Engineer: An arginine on one of the target's helices lies against two aromatic side chains of a nanobody. The target is a DUF4254 domain-containing protein from Saccharopolyspora.

Target sequence: MSWTDHYQRQAAIRTVLDDAHRDPASALTTVPTPFTDRAQLLRALHYKWSQVLTGHLEAAVADSASTEDGHVQAVTAAHQRAAATCPALRALLDHHRDDPALRECLQREQQLLALTAGLAEPDEPTPEITRVGSALQQLLRSGRPEPERPRTRPFGQLRKLIPSR

Starting nanobody: EVQLVESGGGLVQAGGFLRLSCELRGSIFLLSYMAWFRQAPGKEREFVAGMNLGTDYAEFVKGRFTISRDNAKSTVYLQMSSLKPEDTAIYFCARRPGYFGSPSPEDYDYWGRGTQVTVSS

Predicted complex (target, then binder):
Amino acid sequence: MSWTDHYQRQAAIRTVLDDAHRDPASALTTVPTPFTDRAQLLRALHYKWSQVLTGHLEAAVADSASTEDGHVQAVTAAHQRAAATCPALRALLDHHRDDPALRECLQREQQLLALTAGLAEPDEPTPEITRVGSALQQLLRSGRPEPERPRTRPFGQLRKLIPSR
Amino acid sequence: EVQLVESGGGLVQAGGFLRLSCELRGSIFLLSYMAWFRQAPGKEREFVAGMNLGTDYAEFVKGRFTISRDNAKSTVYLQMSSLKPEDTAIYFCARRPGYFGSPSPEDYDYWGRGTQVTVSS
Repeated sequence: MSWTDHYQRQAAIRTVLDDAHRDPASALTTVPTPFTDRAQLLRALHYKWSQVLTGHLEAAVADSASTEDGHVQAVTAAHQRAAATCPALRALLDHHRDDPALRECLQREQQLLALTAGLAEPDEPTPEITRVGSALQQLLRSGRPEPERPRTRPFGQLRKLIPSR
Repeated sequence: EVQLVESGGGLVQAGGFLRLSCELRGSIFLLSYMAWFRQAPGKEREFVAGMNLGTDYAEFVKGRFTISRDNAKSTVYLQMSSLKPEDTAIYFCARRPGYFGSPSPEDYDYWGRGTQVTVSS
């Protein structure tokens, strides 16, 4: 991938997101220049989401530095704020979440969520970290904003109960 | 308040090895893409290697350098082996938010002071 195309891609992404604001299901029917195919465009859209998400995560985790059991709640709230900041982007990525082009991107996001929430350790096997992050991501997609159990029974307990998924 | 503290540079003979370290202070390490750039006299800074959740290497590295991290210490390492005189440069640690890197120095928001690596023949 050419790094010189980066700025041209940002302009095309704005056009795609304007179209997706009106109709997320049809926004990717045309792949705008400079993108060469739909897979490349989807990965660029995820990259834009990753920048927004990471900014919100950093702010939320810094605010919860006391860290008793607030990291899962902080990650949940940060994800909700990020999604609210760019709802067309979030909806478009949700619509295409099963596309193979997004597989690696989603795995990295799942790992980031699990590690940031304190539900996995960085030295654990990557598939286990991904599994924990996938479970957290599914809960975030369900639209459950209320973290009923902050630390007592986090995904760490779920991870111990489902070791080989 | 964000600081990047490099160490591990020095003088080494060609064919030798060094390990550079960079500690991130004042920011969240898990949310940071950490990279090494280098700058030889009279040249521009160039990307060497970087990581967060995945790794990226410049083509000239060709498997000679390995980037790794210790999250408990908020530290990224560059293990340099098979060193050549053309690897002589100041090596800078750089940070950007997220989990994807960039070869452009302008995309990084924090920089270390640099550590000198000198490879003698």

Analyst: That is the target's R108, met by Y99 and F100 of the binder's CDR3. In CDR1, I28, L30 and L31 cover a patch including the target's L57, E58, V61, L112 and L115. Numbering is sequential along each chain, not by an antibody scheme. All structures and binding outcomes here are predictions, with no measurements behind them.

Engineer: I'm thinking about L53->W in the binder's CDR2. Worth it?

Analyst: Not for binding; no change is expected. The leucine rests on the target's Q111 and L112. Tryptophan keeps both, hydrogen bonds to Q111 and reaches L115, so the contacts don't explain the tie. Leucine stays.

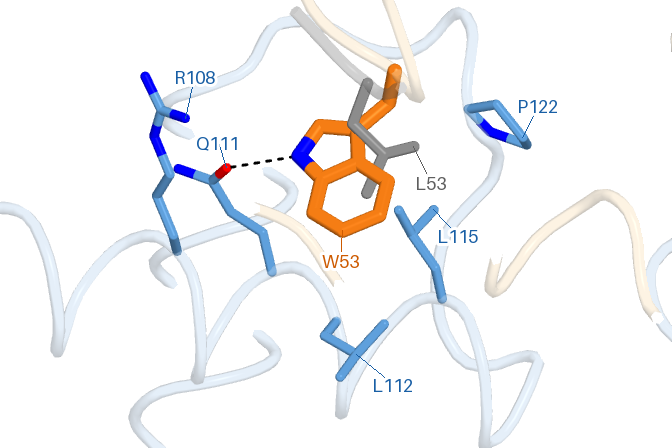
L53->W near Q111, L112 and L115, with the old side chain in gray (laid onto the new pose), the new one in orange and target residues in blue. These views use one predicted model apiece and draw its polar contacts as dashes; the text follows the consensus of the predictions, so the two can differ.

Engineer: Does L31->D/G98->D bind better or worse than the working design?

Analyst: Far worse, by prediction, and the mutant cannot be placed reliably. L31 was nestled among the target's T54, L57, E58 and L112, while G98 grazed T54. Carboxylates probably suit neither that greasy surface nor the nearby E58, though either change could be responsible.

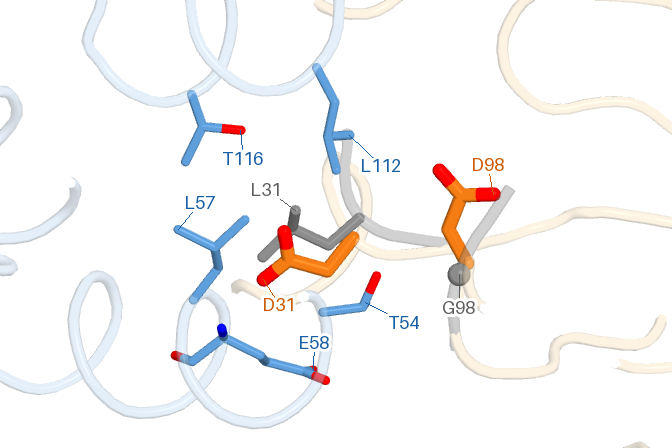
L31->D/G98->D laid onto the earlier pose, near T54, L57, E58 and L112.

Engineer: How should P97->L/G101->P in CDR3 be ranked?

Analyst: Above the working design in predicted binding, so both carry forward. Leucine keeps proline's contact with the target's T54 and extends to E58, although the binder's R95 loses its salt bridge there. Position 101 goes from no stable contact to brushing Y47 and R108. Better packing or a stiffer loop could explain the gain.

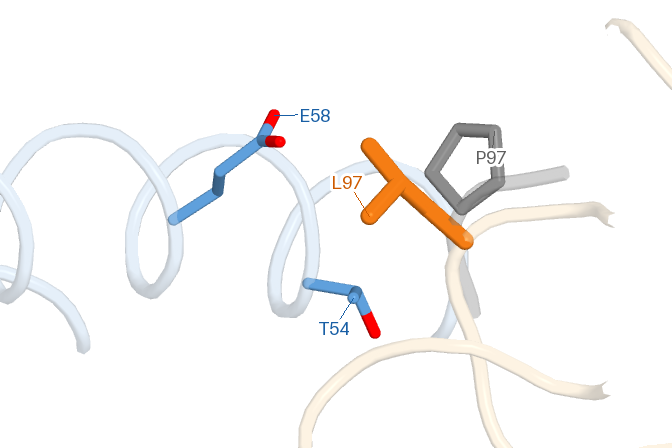
P97->L beside T54 and E58.

Engineer: Is Y99->H worth making?

Analyst: Probably not; binding is predicted to fall sharply. Tyrosine hydrogen bonds to the target's H46 and lies against S50, R108, E109 and L112. Histidine retains only L112 and R108, including a backbone hydrogen bond to the latter. The smaller ring seems unable to span the site.

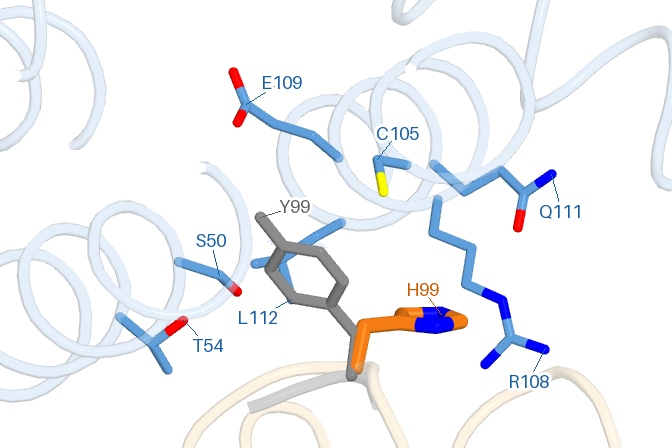
Y99->H among S50, R108, E109 and L112.

Engineer: Should I expect better or worse binding from L31->M?

Analyst: Worse; predicted binding drops. Methionine keeps the target's L57 and E58 and finds V61, but lets go of T54 and L112. Branched leucine may fill this spot more snugly than a flexible chain.

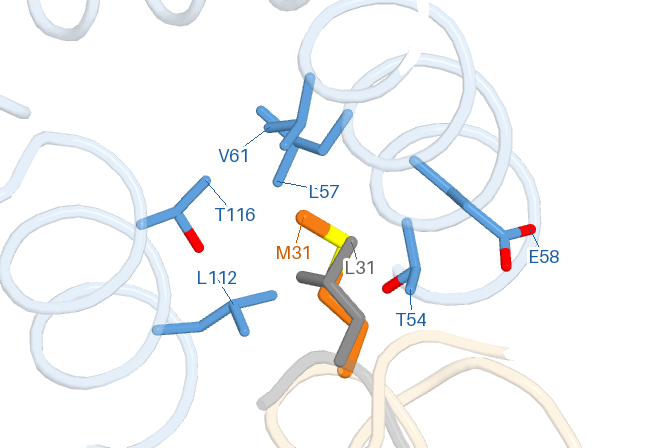
L31->M among T54, L57, E58, V61 and L112.

Engineer: Where does Y99->F rank?

Analyst: Far below the working design in the predictions. Without the hydroxyl, the hydrogen bond to the target's H46 goes, as does packing against S50 and E109. R108 and L112 remain, just as with histidine, which suggests an aromatic ring alone is insufficient.

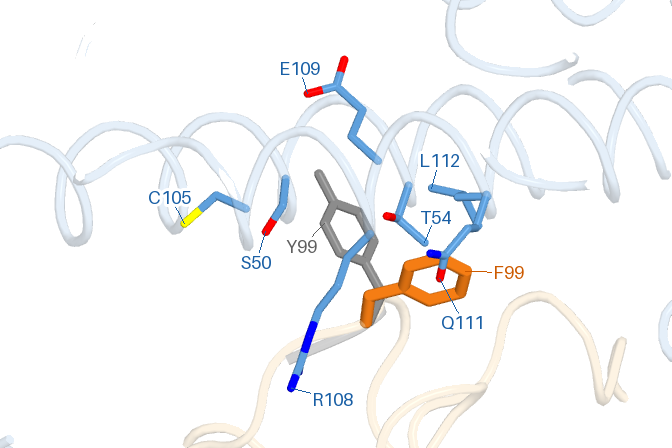
Y99->F among S50, R108, E109 and L112.

Engineer: What about S27->G in CDR1?

Analyst: No change in binding is expected. Serine's hydrogen bond to the target's E58 disappears, and the binder's R95 regains its salt bridge to that glutamate. One may offset the other. Serine stays.

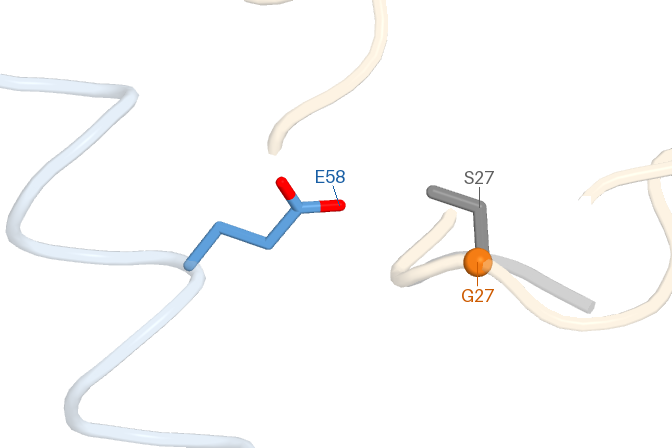
S27->G near E58.

Engineer: Suppose I order N52->R/D56->G in CDR2. Better or worse?

Analyst: Predicted binding is far worse, with no dependable docked structure. N52 only skimmed the target's L112, while D56 formed a salt bridge with R108 despite sitting near the acidic E104. Removing that partner and adding a positive charge near R108 could both hurt.

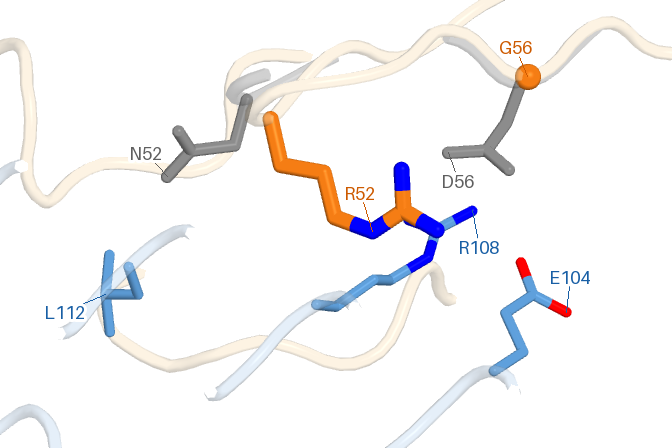
N52->R/D56->G laid onto the earlier pose, near E104, R108 and L112.

Engineer: How does D107->L in CDR3 rank?

Analyst: Level with the working design in predicted binding, so it is left out. Both side chains only brush the target's Y47, though the binder's L53 picks up I129. This position seems too peripheral for its charge to matter much.

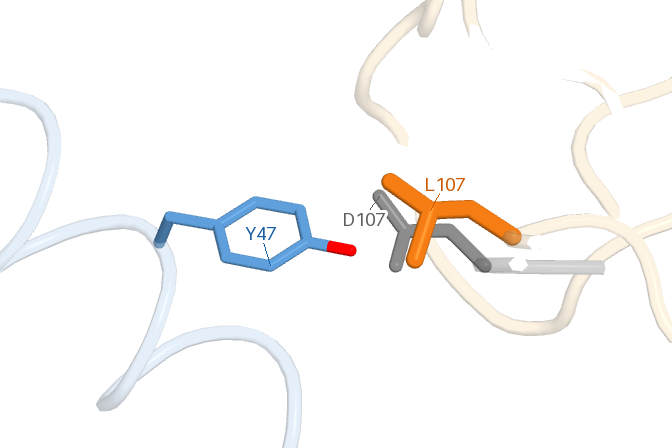
D107->L near Y47.

Engineer: Is L31->Y worth it?

Analyst: Probably not; a fall in binding is predicted. Tyrosine keeps leucine's contacts, adds the target's V61 and hydrogen bonds to T116, while the binder's L30 gains L112. But in CDR3, R96 loses its hydrogen bond and packing with Y47, and L97 leaves E58. The bulky ring may gain locally at the neighboring loop's expense.

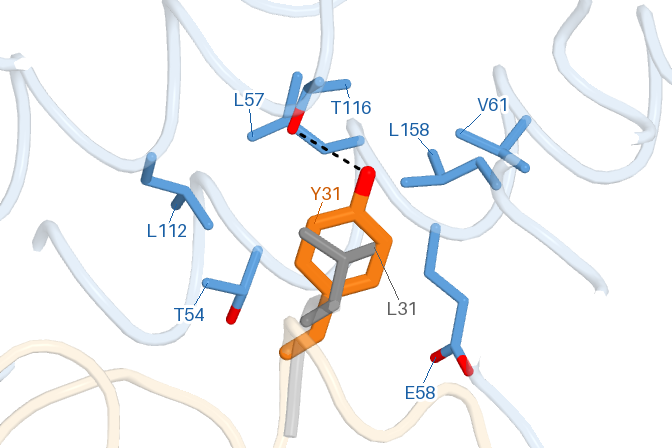
L31->Y among T54, L57, E58, V61, L112 and T116.

Engineer: Does L53->F/Y99->K bind better or worse?

Analyst: Far worse in the predictions, which settle on no convincing pose. The binder's L53 was touching the target's Q111, and Y99 was bonded to H46 and lying against R108. Lysine removes the ring and brings a positive charge toward that arginine. Given the other changes at 99, it is the likelier culprit, but phenylalanine is not tested alone.

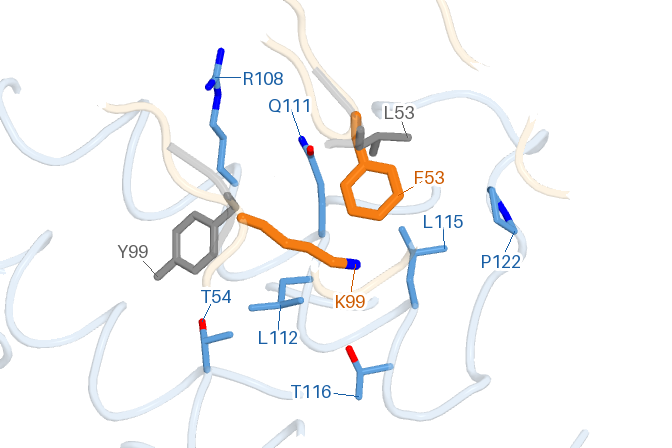
L53->F/Y99->K near R108, Q111, L112 and L115.

Engineer: Where would you rank G54->N in CDR2?

Analyst: Above the working design, by prediction, and it carries forward. Glycine had no lasting contact, whereas asparagine settles against the target's R108. A small polar side chain plausibly suits this charged edge, even though the binder's S27 loses its hydrogen bond to E58.

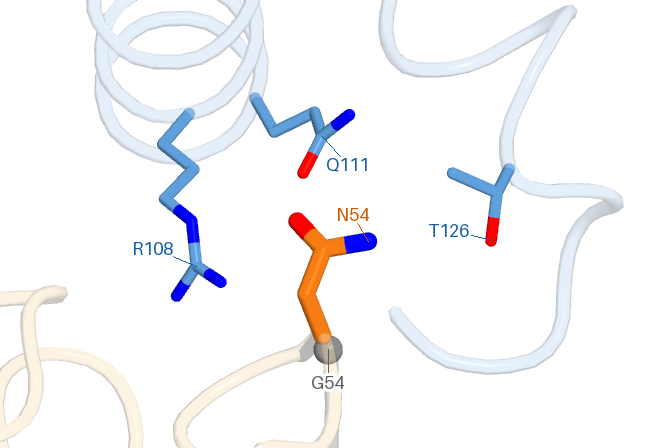
G54->N near R108 and Q111.

Engineer: I'm considering I28->T/G98->Y. Worth it?

Analyst: Probably not; a large loss of binding is predicted. Isoleucine covered the target's E58 and V61, but threonine scarcely reaches V61. Where glycine grazed T54, tyrosine meets R108 and L112 and hydrogen bonds to Q111. The binder shifts, gaining contacts through S27 and L53, while N54 and D56 both lose R108. Crowding at 98 or weaker packing at 28 could be the cause.

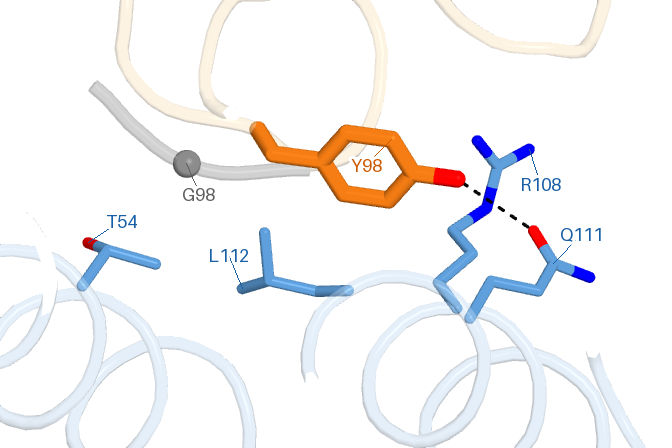
G98->Y among T54, R108, Q111 and L112.

Engineer: With N54 in place, is Y99->F better or worse?

Analyst: Worse; predicted binding drops, though less steeply than before. This time the ring keeps its packing and the backbone bond to the target's R108, while the binder's S27 and N54 gain hydrogen bonds to E58 and Q111. Only the bond to H46 is missing at 99, which points to the hydroxyl itself.

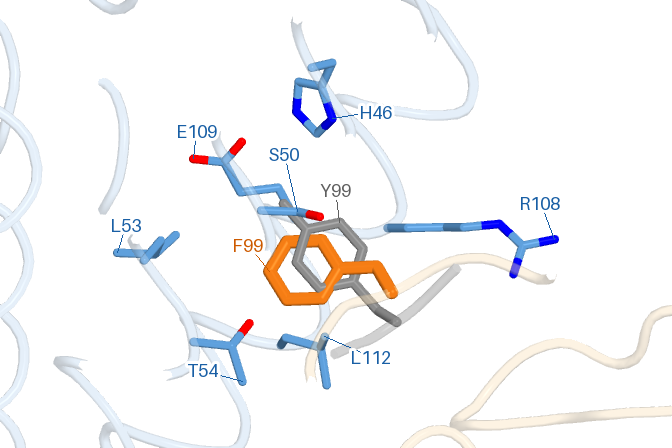
Y99->F among H46, S50, R108, E109 and L112.

Engineer: How should Y99->H/P103->N be ranked?

Analyst: Far below the working design in predicted binding. Histidine keeps only the target's L112 and the backbone bond to R108. The binder's N54 also loses R108, although its L53 gains L115 and I129. Neither residue at 103 holds a contact, so histidine, costly on its own earlier, is the likely cause.

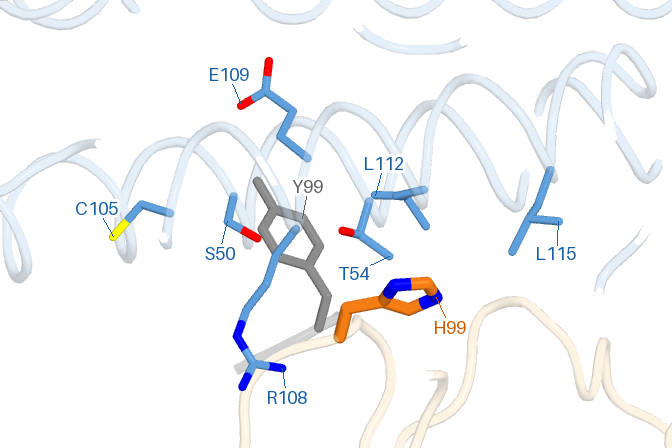
Y99->H among S50, R108, E109 and L112.

Engineer: Is L53->Y/T55->P in CDR2 worth making?

Analyst: Probably, yes. A gain in binding is predicted, and both are kept. Leucine touched only the target's Q111; tyrosine also spreads over L115, T126 and I129 and hydrogen bonds to T126. Proline gives up threonine's faint contact with R108, and the binder's N54 trades R108 for a hydrogen bond to Q111. The ring's reach may help, as may a stiffer loop, but their shares are unresolved.

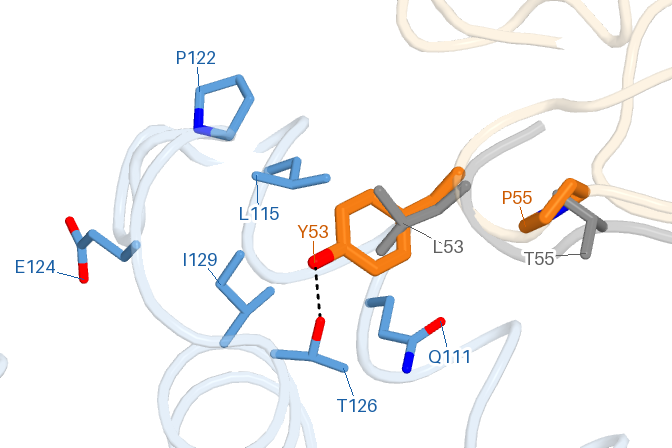
L53->Y/T55->P near Q111, L115, T126 and I129.

Engineer: Which design comes out best overall?

Analyst: That last mutant, carrying L53->Y/G54->N/T55->P/P97->L/G101->P. It is predicted to bind far better than the start, with a confidently modelled interface.

Final sequence: EVQLVESGGGLVQAGGFLRLSCELRGSIFLLSYMAWFRQAPGKEREFVAGMNYNPDYAEFVKGRFTISRDNAKSTVYLQMSSLKPEDTAIYFCARRLGYFPSPSPEDYDYWGRGTQVTVSS

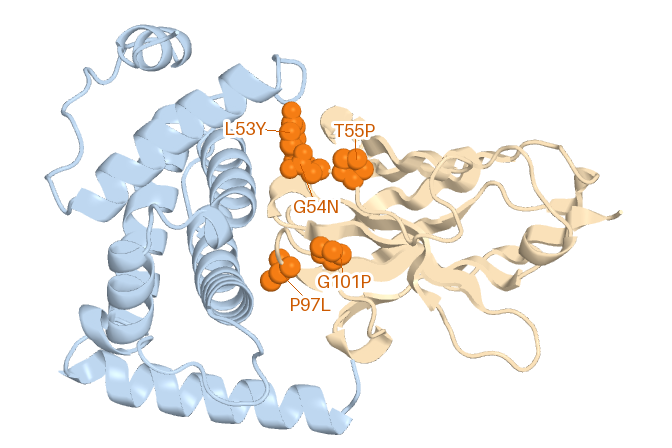
The final complex, with the target in pale blue, the binder in pale orange and side chains that differ from the start as orange spheres.

Engineer: So what does this target want from a binder?

Analyst: The predictions favor tyrosine at binder position 99, with its ring against the target's R108 and L112 and its hydroxyl toward H46. F100 and R96 hold the neighboring surface around Y47, though neither is varied. Leucine is preferred at 31, alongside nonpolar I28 and L30, and leucine at 97 does well when paired with proline at 101. In CDR2, they favor tyrosine at 53 reaching T126 and I129, together with proline at 55, plus a small polar residue at 54. The best design also keeps the acid at 56 opposite R108.

They argue against replacing Y99 or putting methionine or tyrosine at 31. On the weaker evidence of paired changes, avoid acid at 31, charge or bulk at 98, threonine at 28, and making CDR2 more positive near R108. Added contacts appear to be of little use if they cost those already holding the interface.